# Mutations in a minibinder against an Amborella CCHC-type zinc finger protein

The starting design was an 89-residue minibinder that laid three helices against a largely helical site on a CCHC-type zinc finger protein from Amborella trichopoda.

Target: MSTAKELWEVLEAKYKEDACRKKYLISRYLNFKITEENLVLAQIHDFQIIANELASNGIKFDNLFHVEAIIDKLLPSWKDYKNTLMHKSEDFSLEQLMTHLRIEEETRLRDKKEYKSQMAIRAHAVEGSRKKKPTTEKGMKIEDNKEEKKDSKV

Starting binder: SAKYRLYKLLNKHDSSPRIQAFWFLFIFLDDAVSSGNGSEIIDEFQEFVEEQFDIMEDEKKEKGIYDDVDIEELRKLFRAYIDDLKENQ

The predicted pose of the binder on its target:
């Protein structure tokens, strides 16, 4: 007991300013938040910059700590995926985690585009069944313009 | 890891001198163990910190402070953190 108390008193008396700075940097790391407004992977790269700043100040977290921090910071909309990753977090290197997250984000972006495309198709189908006009060339010509542009000078 | 969960919970409750002190002790202890110097002090740190948790429980009952602090969870995570440190020594 006395050794820990003695170290405590030395830490308070001698290292207070340095310890406060280190704690501040750790708080920045822990308080970093990923938001819906930007890509998840881009924000994790920003988080890695904070982690590197900590390391340059003598604060280096091991792989498991950092992997768990990244998983914990994932968006609420990723909840089921986040829970799956947390069960396996001890099995991941940082590189493996980043690969998994990249694939998941690409999948979610693709599904989001597909959903919007389906909604646009349904909207056009409803309008198309009402009007059925041959303005298809205006709407469809984008893909054919490359080919027909060449042919129009034949 | 217990360490990540411990640090996260400490960060959530970071308004009192005693919680601030835990930060500094745990940062120091982790550095000491990583440097190969910590194995002999781990038991003394654990005993000291467990005493601090006991004092916190008494202060909570008597003064009504720490109502927003999950002292039981902090103690649980601290013990797991100590166990991890001992395994790595």

Binder helix 1 lay against target L30, F65 and D72, helix 2 against target W8, K23 and I26, and helix 3 near the target's N-terminus. All structures and effects on binding were computed, not measured. Each variant was built from and compared with the reference, the best design up to that point. Residues are the binder's unless assigned to the target.

## N11Q+D14Q

N11 hydrogen-bonded to target S27 and N31, and D14 formed a salt bridge with target K23. The variant was flagged for a large predicted affinity loss. Q11 kept only the bond to target N31, while Q14 traded the bridge for a backbone hydrogen bond. Either polar loss could have been responsible.

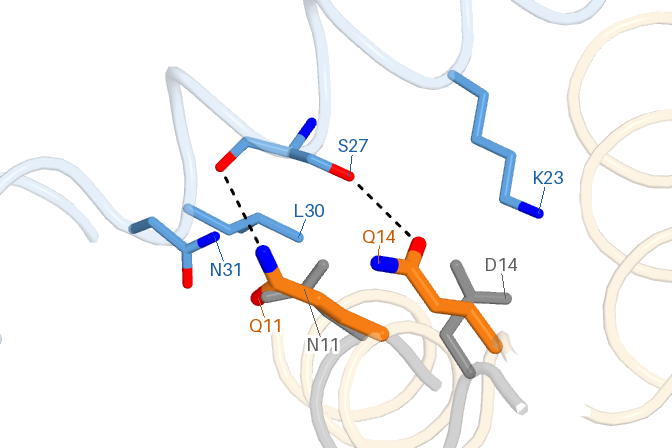
N11Q+D14Q beside target K23, S27, L30 and N31, with old side chains gray, new ones orange and target residues blue. In every panel, a dashed line is a polar contact in that particular model; only those that persist from model to model count as bonds in the text.

## Q20N+F24E

Q20 rested against target K23, and F24 against target A19 and C20. Computationally, the variant bound more favorably and became the reference. N20 and S15 hydrogen-bonded to target K23, perhaps outweighing the loss of the D14 salt bridge and the approach of E24 to the like-charged target E12.

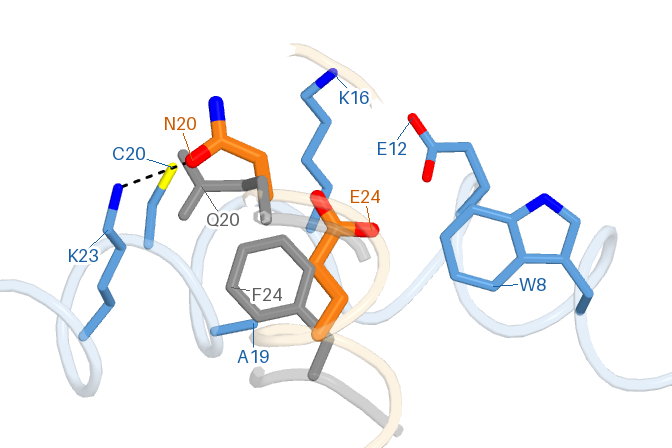
Q20N+F24E among target W8, E12, K16, A19, C20 and K23.

## A21R+W23F+F48Y

A21 touched target W8; W23 met target K23 and I26; F48 covered target A4, K5 and W8. These mutations seemed to favor complex formation in the model and were carried forward. R21 formed a salt bridge with target E12, as did E24 with target K16. Both aromatic replacements kept their partners, and Y48 added a hydrogen bond to target W8. The new polar pairings plausibly helped together.

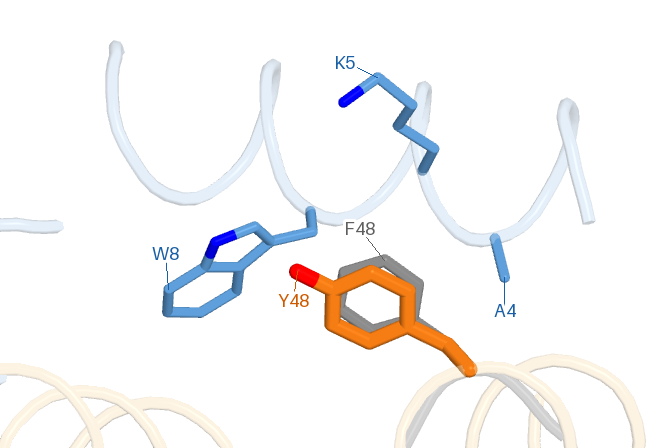
F48Y beside target A4, K5 and W8.

## Y7L+F23L

Y7 contacted target I26, F61 and F65, while F23 met target K23 and I26. The pair was predicted to be strongly unfavorable for binding. Neither leucine reached target I26, suggesting that covering this hydrophobic residue took larger side chains.

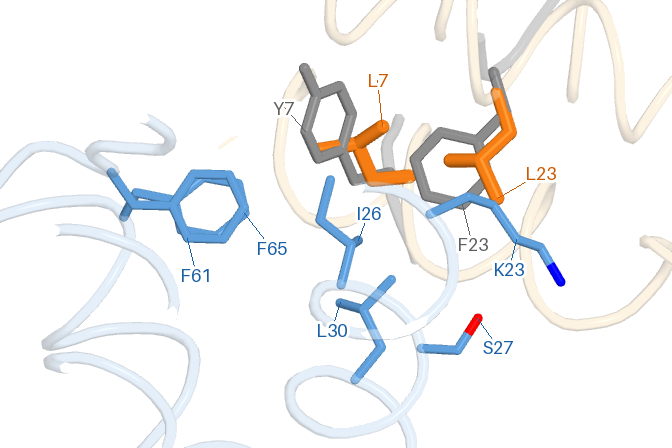
Y7L+F23L with target K23, I26, F61 and F65.

## S1K+Y4V+I27E

S1 touched target L64 and E68, and I27 lay against target K22, K23 and I26. Y4 nestled among target L30, F65, E68 and A69 and hydrogen-bonded to target D72. Predicted engagement faded sharply, and no reliable binding arrangement emerged. Removing the ring or placing a charge beside target I26 could each have been costly.

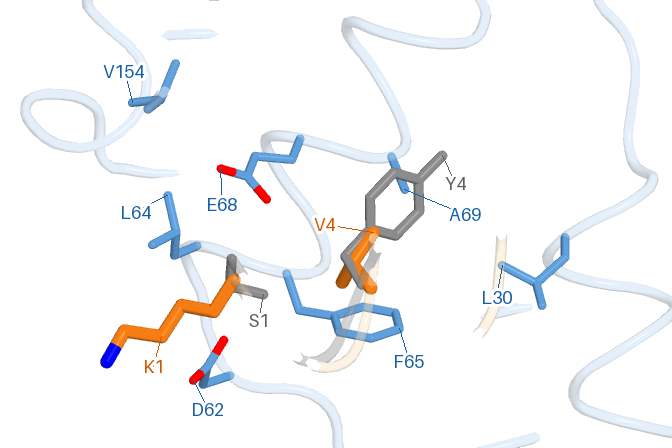
S1K and Y4V overlaid on the earlier pose, near target L30, L64, F65 and E68.

## R5E+R21Y+Y48F

R5 had no stable partner, R21 paired with target E12, and Y48 hydrogen-bonded to target W8. The prediction flagged a large affinity loss. Both polar links disappeared and the binder shifted, with Y21 settling against target W8, L11 and E12 while helix 1 lost contacts. The new packing apparently could not compensate.

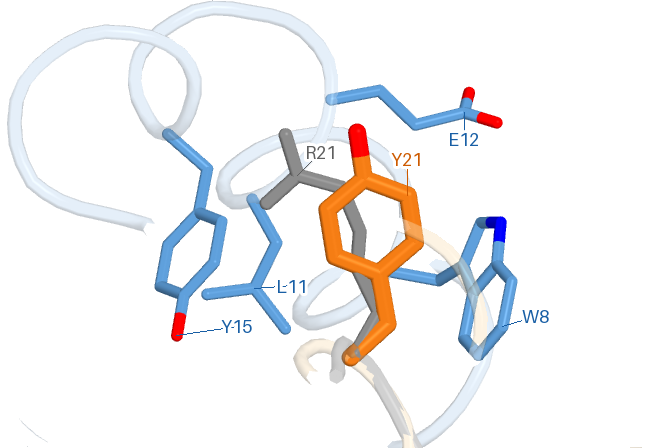
R21Y near target W8, L11, E12 and Y15, with the old binder overlaid on the new pose.

## K3R+F23Y+Y48W

K3 lay against target F61 and F65, F23 against target K23 and I26, and Y48 against target A4, K5 and W8. Computationally, the variant bound far less favorably than the reference and could not be placed with confidence. All three side chains grew, so crowding was one possible cause.

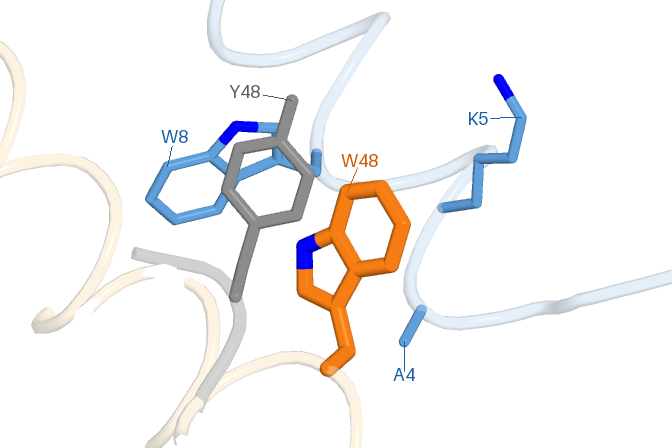
Y48W beside target A4, K5 and W8.

## K3R+Y4R

K3 and Y4 both touched target F65, with Y4 also bonded to target D72. In the model, the two arginines seemed to strongly disfavor complex formation, leaving the binder's position uncertain. Despite nearby target acids, arginine was probably a poor substitute for the tyrosine ring.

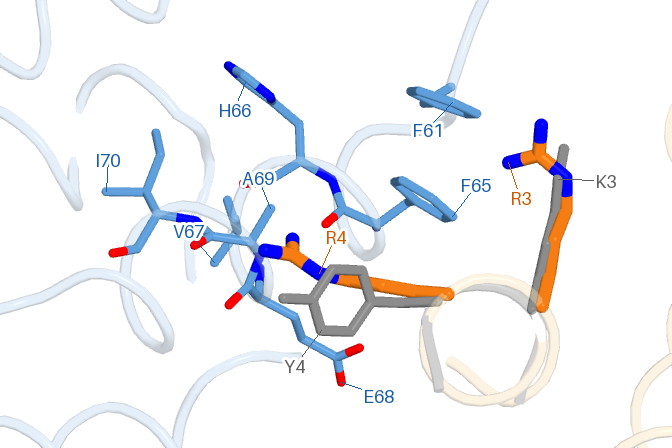
K3R+Y4R overlaid on the earlier pose, near target F61, F65, E68 and A69.

## K8F+N20F+I27L

K8 formed a salt bridge with target D72, N20 hydrogen-bonded to target K23, and I27 touched target K22, K23 and I26. The combination was computed to be highly unfavorable for binding. The phenylalanines gave up both polar links, F8 only grazed the target, and L27 retained just target I26. The added hydrophobic bulk apparently did not repay these losses.

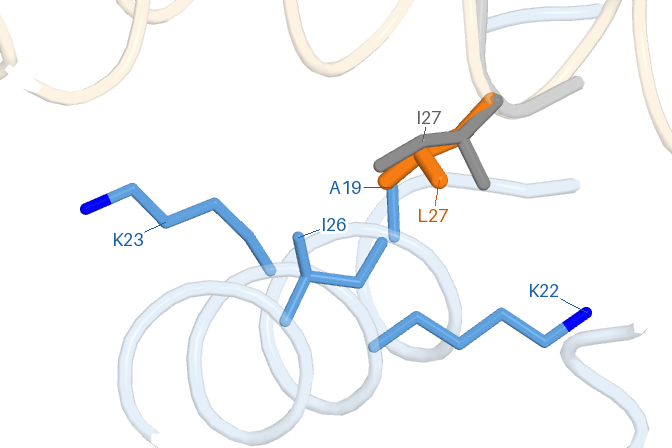
I27L beside target A19, K22, K23 and I26.

## K3L+E44L+Q52E

K3 contacted target F61 and F65, E44 grazed target T3 and A4, and Q52 had no lasting contact. Predicted engagement intensified, and this variant became the reference. L3 rested on target F65 and L44 on target L7, E52 brushed target K5, and R5 gained a salt bridge to target E68. Matching leucines to nonpolar surfaces may have helped, although no mutation was tested alone.

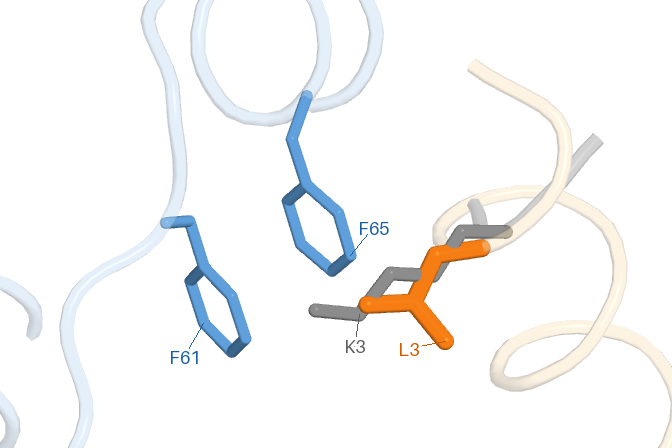
K3L beside target F61 and F65.

## Y4H+R5P+E24K

Y4 spanned the patch from target L30 to target D72, while R5 and E24 paired with target E68 and K16, respectively. A large predicted affinity loss was flagged, and no dependable complex emerged. Proline may have disrupted helix 1, histidine offered less surface, and K24 would have faced target lysines.

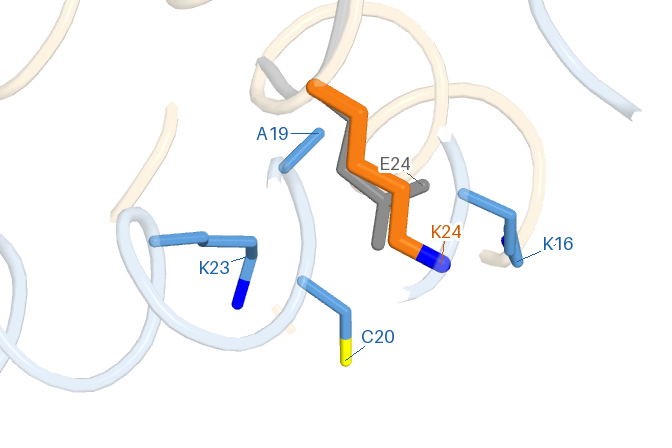
E24K overlaid on the earlier pose, near target K16, A19, C20 and K23.

## L3Q+I27L

L3 touched target F65, and I27 met target K22, K23 and I26. Computationally, the variant bound less favorably than the reference. Both replacements kept those partners, but S1, R5 and Y7 lost contact with target F65, the bridge to target E68 and contact with target I26, respectively. Helix 1 may have sat less snugly.

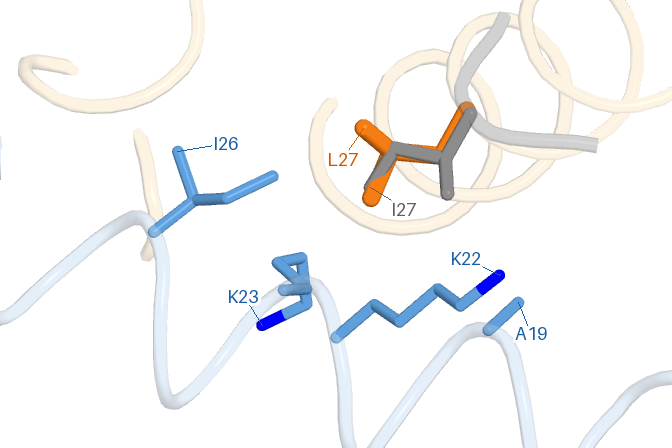
I27L with target A19, K22, K23 and I26.

## D14N+L44E

D14 only brushed target K23, and L44 leaned on target L7. The mutations seemed to leave modelled complex formation about unchanged, and the reference was retained. Both new residues made marginal contacts, while E24 gained a salt bridge to target K23. Either these positions mattered little or that bridge offset a loss.

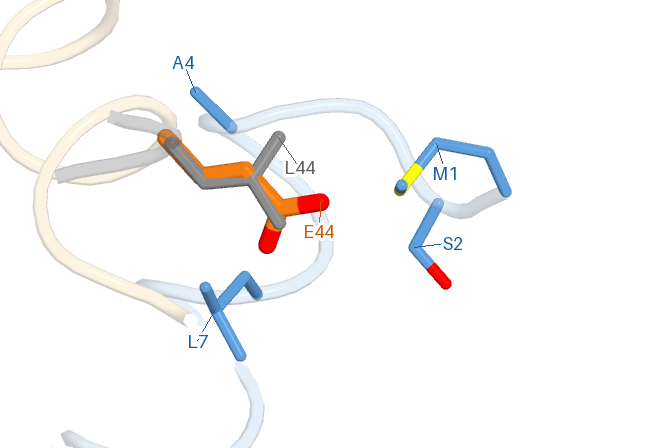
L44E near target M1, S2, A4 and L7.

## Y4K+L25F

Y4 covered the patch around target F65, and L25 touched target W8. The pair was predicted to be very unfavorable for binding and yielded no trustworthy placement. Loss of the Y4 ring was again a plausible cause, though F25 might also have crowded target W8.

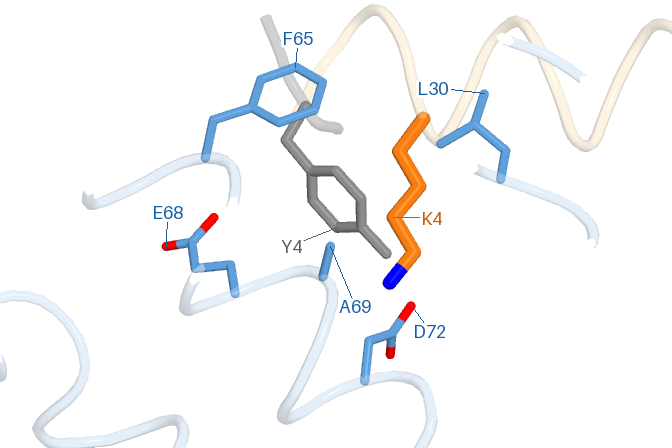
Y4K overlaid on the earlier pose, near target L30, F65, E68, A69 and D72.

## S1W+Y4Q+F28Y

S1 and Y4 both contacted target F65 and E68, while F28 lay against target L11 and Y15. Expected engagement fell steeply, and the binding geometry was unresolved. The result fitted a need for a large ring at position 4, without ruling out harm from extra bulk at the other sites.

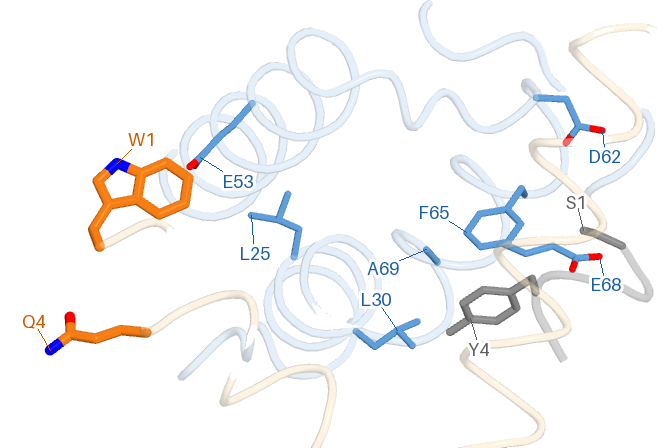
S1W and Y4Q overlaid on the earlier pose, near target L30, F65, E68 and A69.

## F23V+Y48F+E52L

F23 met target K23 and I26, Y48 hydrogen-bonded to target W8, and E52 grazed target K5. The variant was flagged for a large computed affinity loss. None of the replacements held a stable contact, and R5, N11 and E24 lost polar links, suggesting that the interface had loosened broadly.

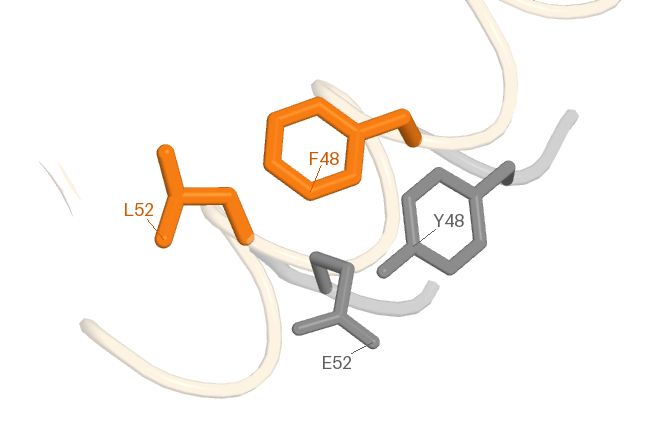
Y48F and E52L, with the old binder overlaid on the new pose and no target residue close enough to draw.

## Y4F+E24N+E51F

Y4 and E51 hydrogen-bonded to target D72 and S2, respectively, and E24 paired with target K16. Computationally, the variant bound less favorably than the reference. All three polar links vanished, but F4 preserved the ring's packing, which may explain why the decline was milder than in other variants that replaced Y4.

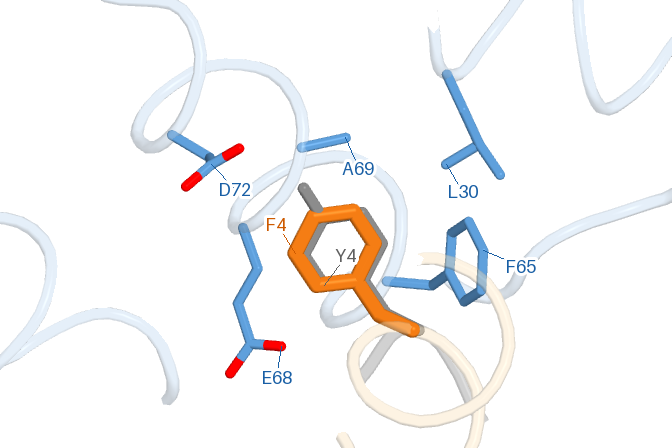
Y4F among target L30, F65, E68, A69 and D72.

## F28L+L44G+E47D

F28 touched target L11 and Y15, L44 touched target L7, and E47 touched target A4. The mutations seemed to strongly disfavor complex formation in the model, which gave no credible pose. Smaller side chains probably reduced packing, and glycine may have destabilized helix 3.

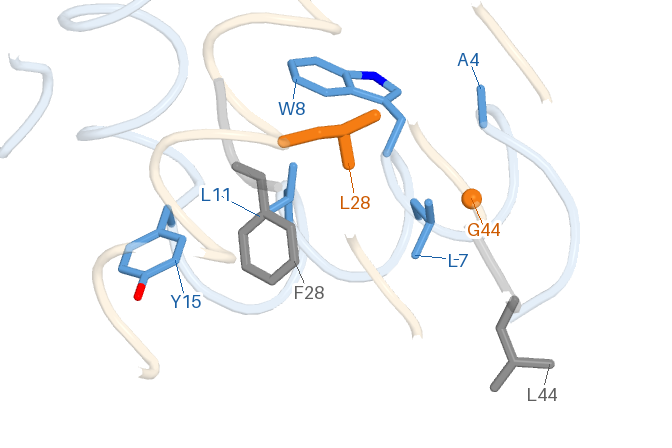
F28L and L44G near target A4, L7, W8, L11 and Y15.

## Final design and interface preferences

The best design combined Q20N+F24E, A21R+W23F+F48Y and K3L+E44L+Q52E. It was predicted to bind far better than the starting design, through a confidently modelled interface.

Final binder: SALYRLYKLLNKHDSSPRINRFFELFIFLDDAVSSGNGSEIIDLFQEYVEEEFDIMEDEKKEKGIYDDVDIEELRKLFRAYIDDLKENQ

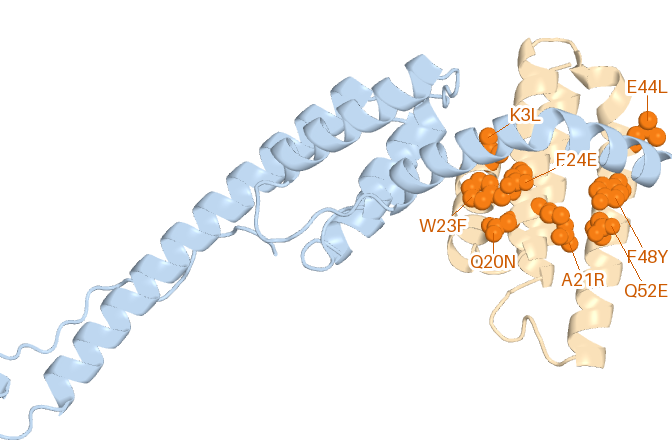
The final complex, with the target pale blue, the binder pale orange and mutated side chains as orange spheres.

Because mutations always came in groups, preferences at single positions remained inferences. The predictions favored an aromatic framework: Y4 across target L30, F65 and A69, Y7 and F23 over target I26, F28 against target L11 and Y15, and Y48 beside target W8. Tyrosine suited positions 4 and 48, where it added hydrogen bonds. Aliphatic L3, L25 and I27 supplied further packing, while position 44 appeared to accept leucine or glutamate.

Around this core, the predictions favored complementary polar groups: basic R5 and K8 facing target E68 and D72, acidic E24 facing target K16, and the short amide of N11 between target S27 and N31. They disfavored variants that removed the six-membered ring at position 4, put aliphatic residues at 7, 23 or 28, traded polar links for hydrophobic bulk, or introduced proline or glycine into the contacting helices.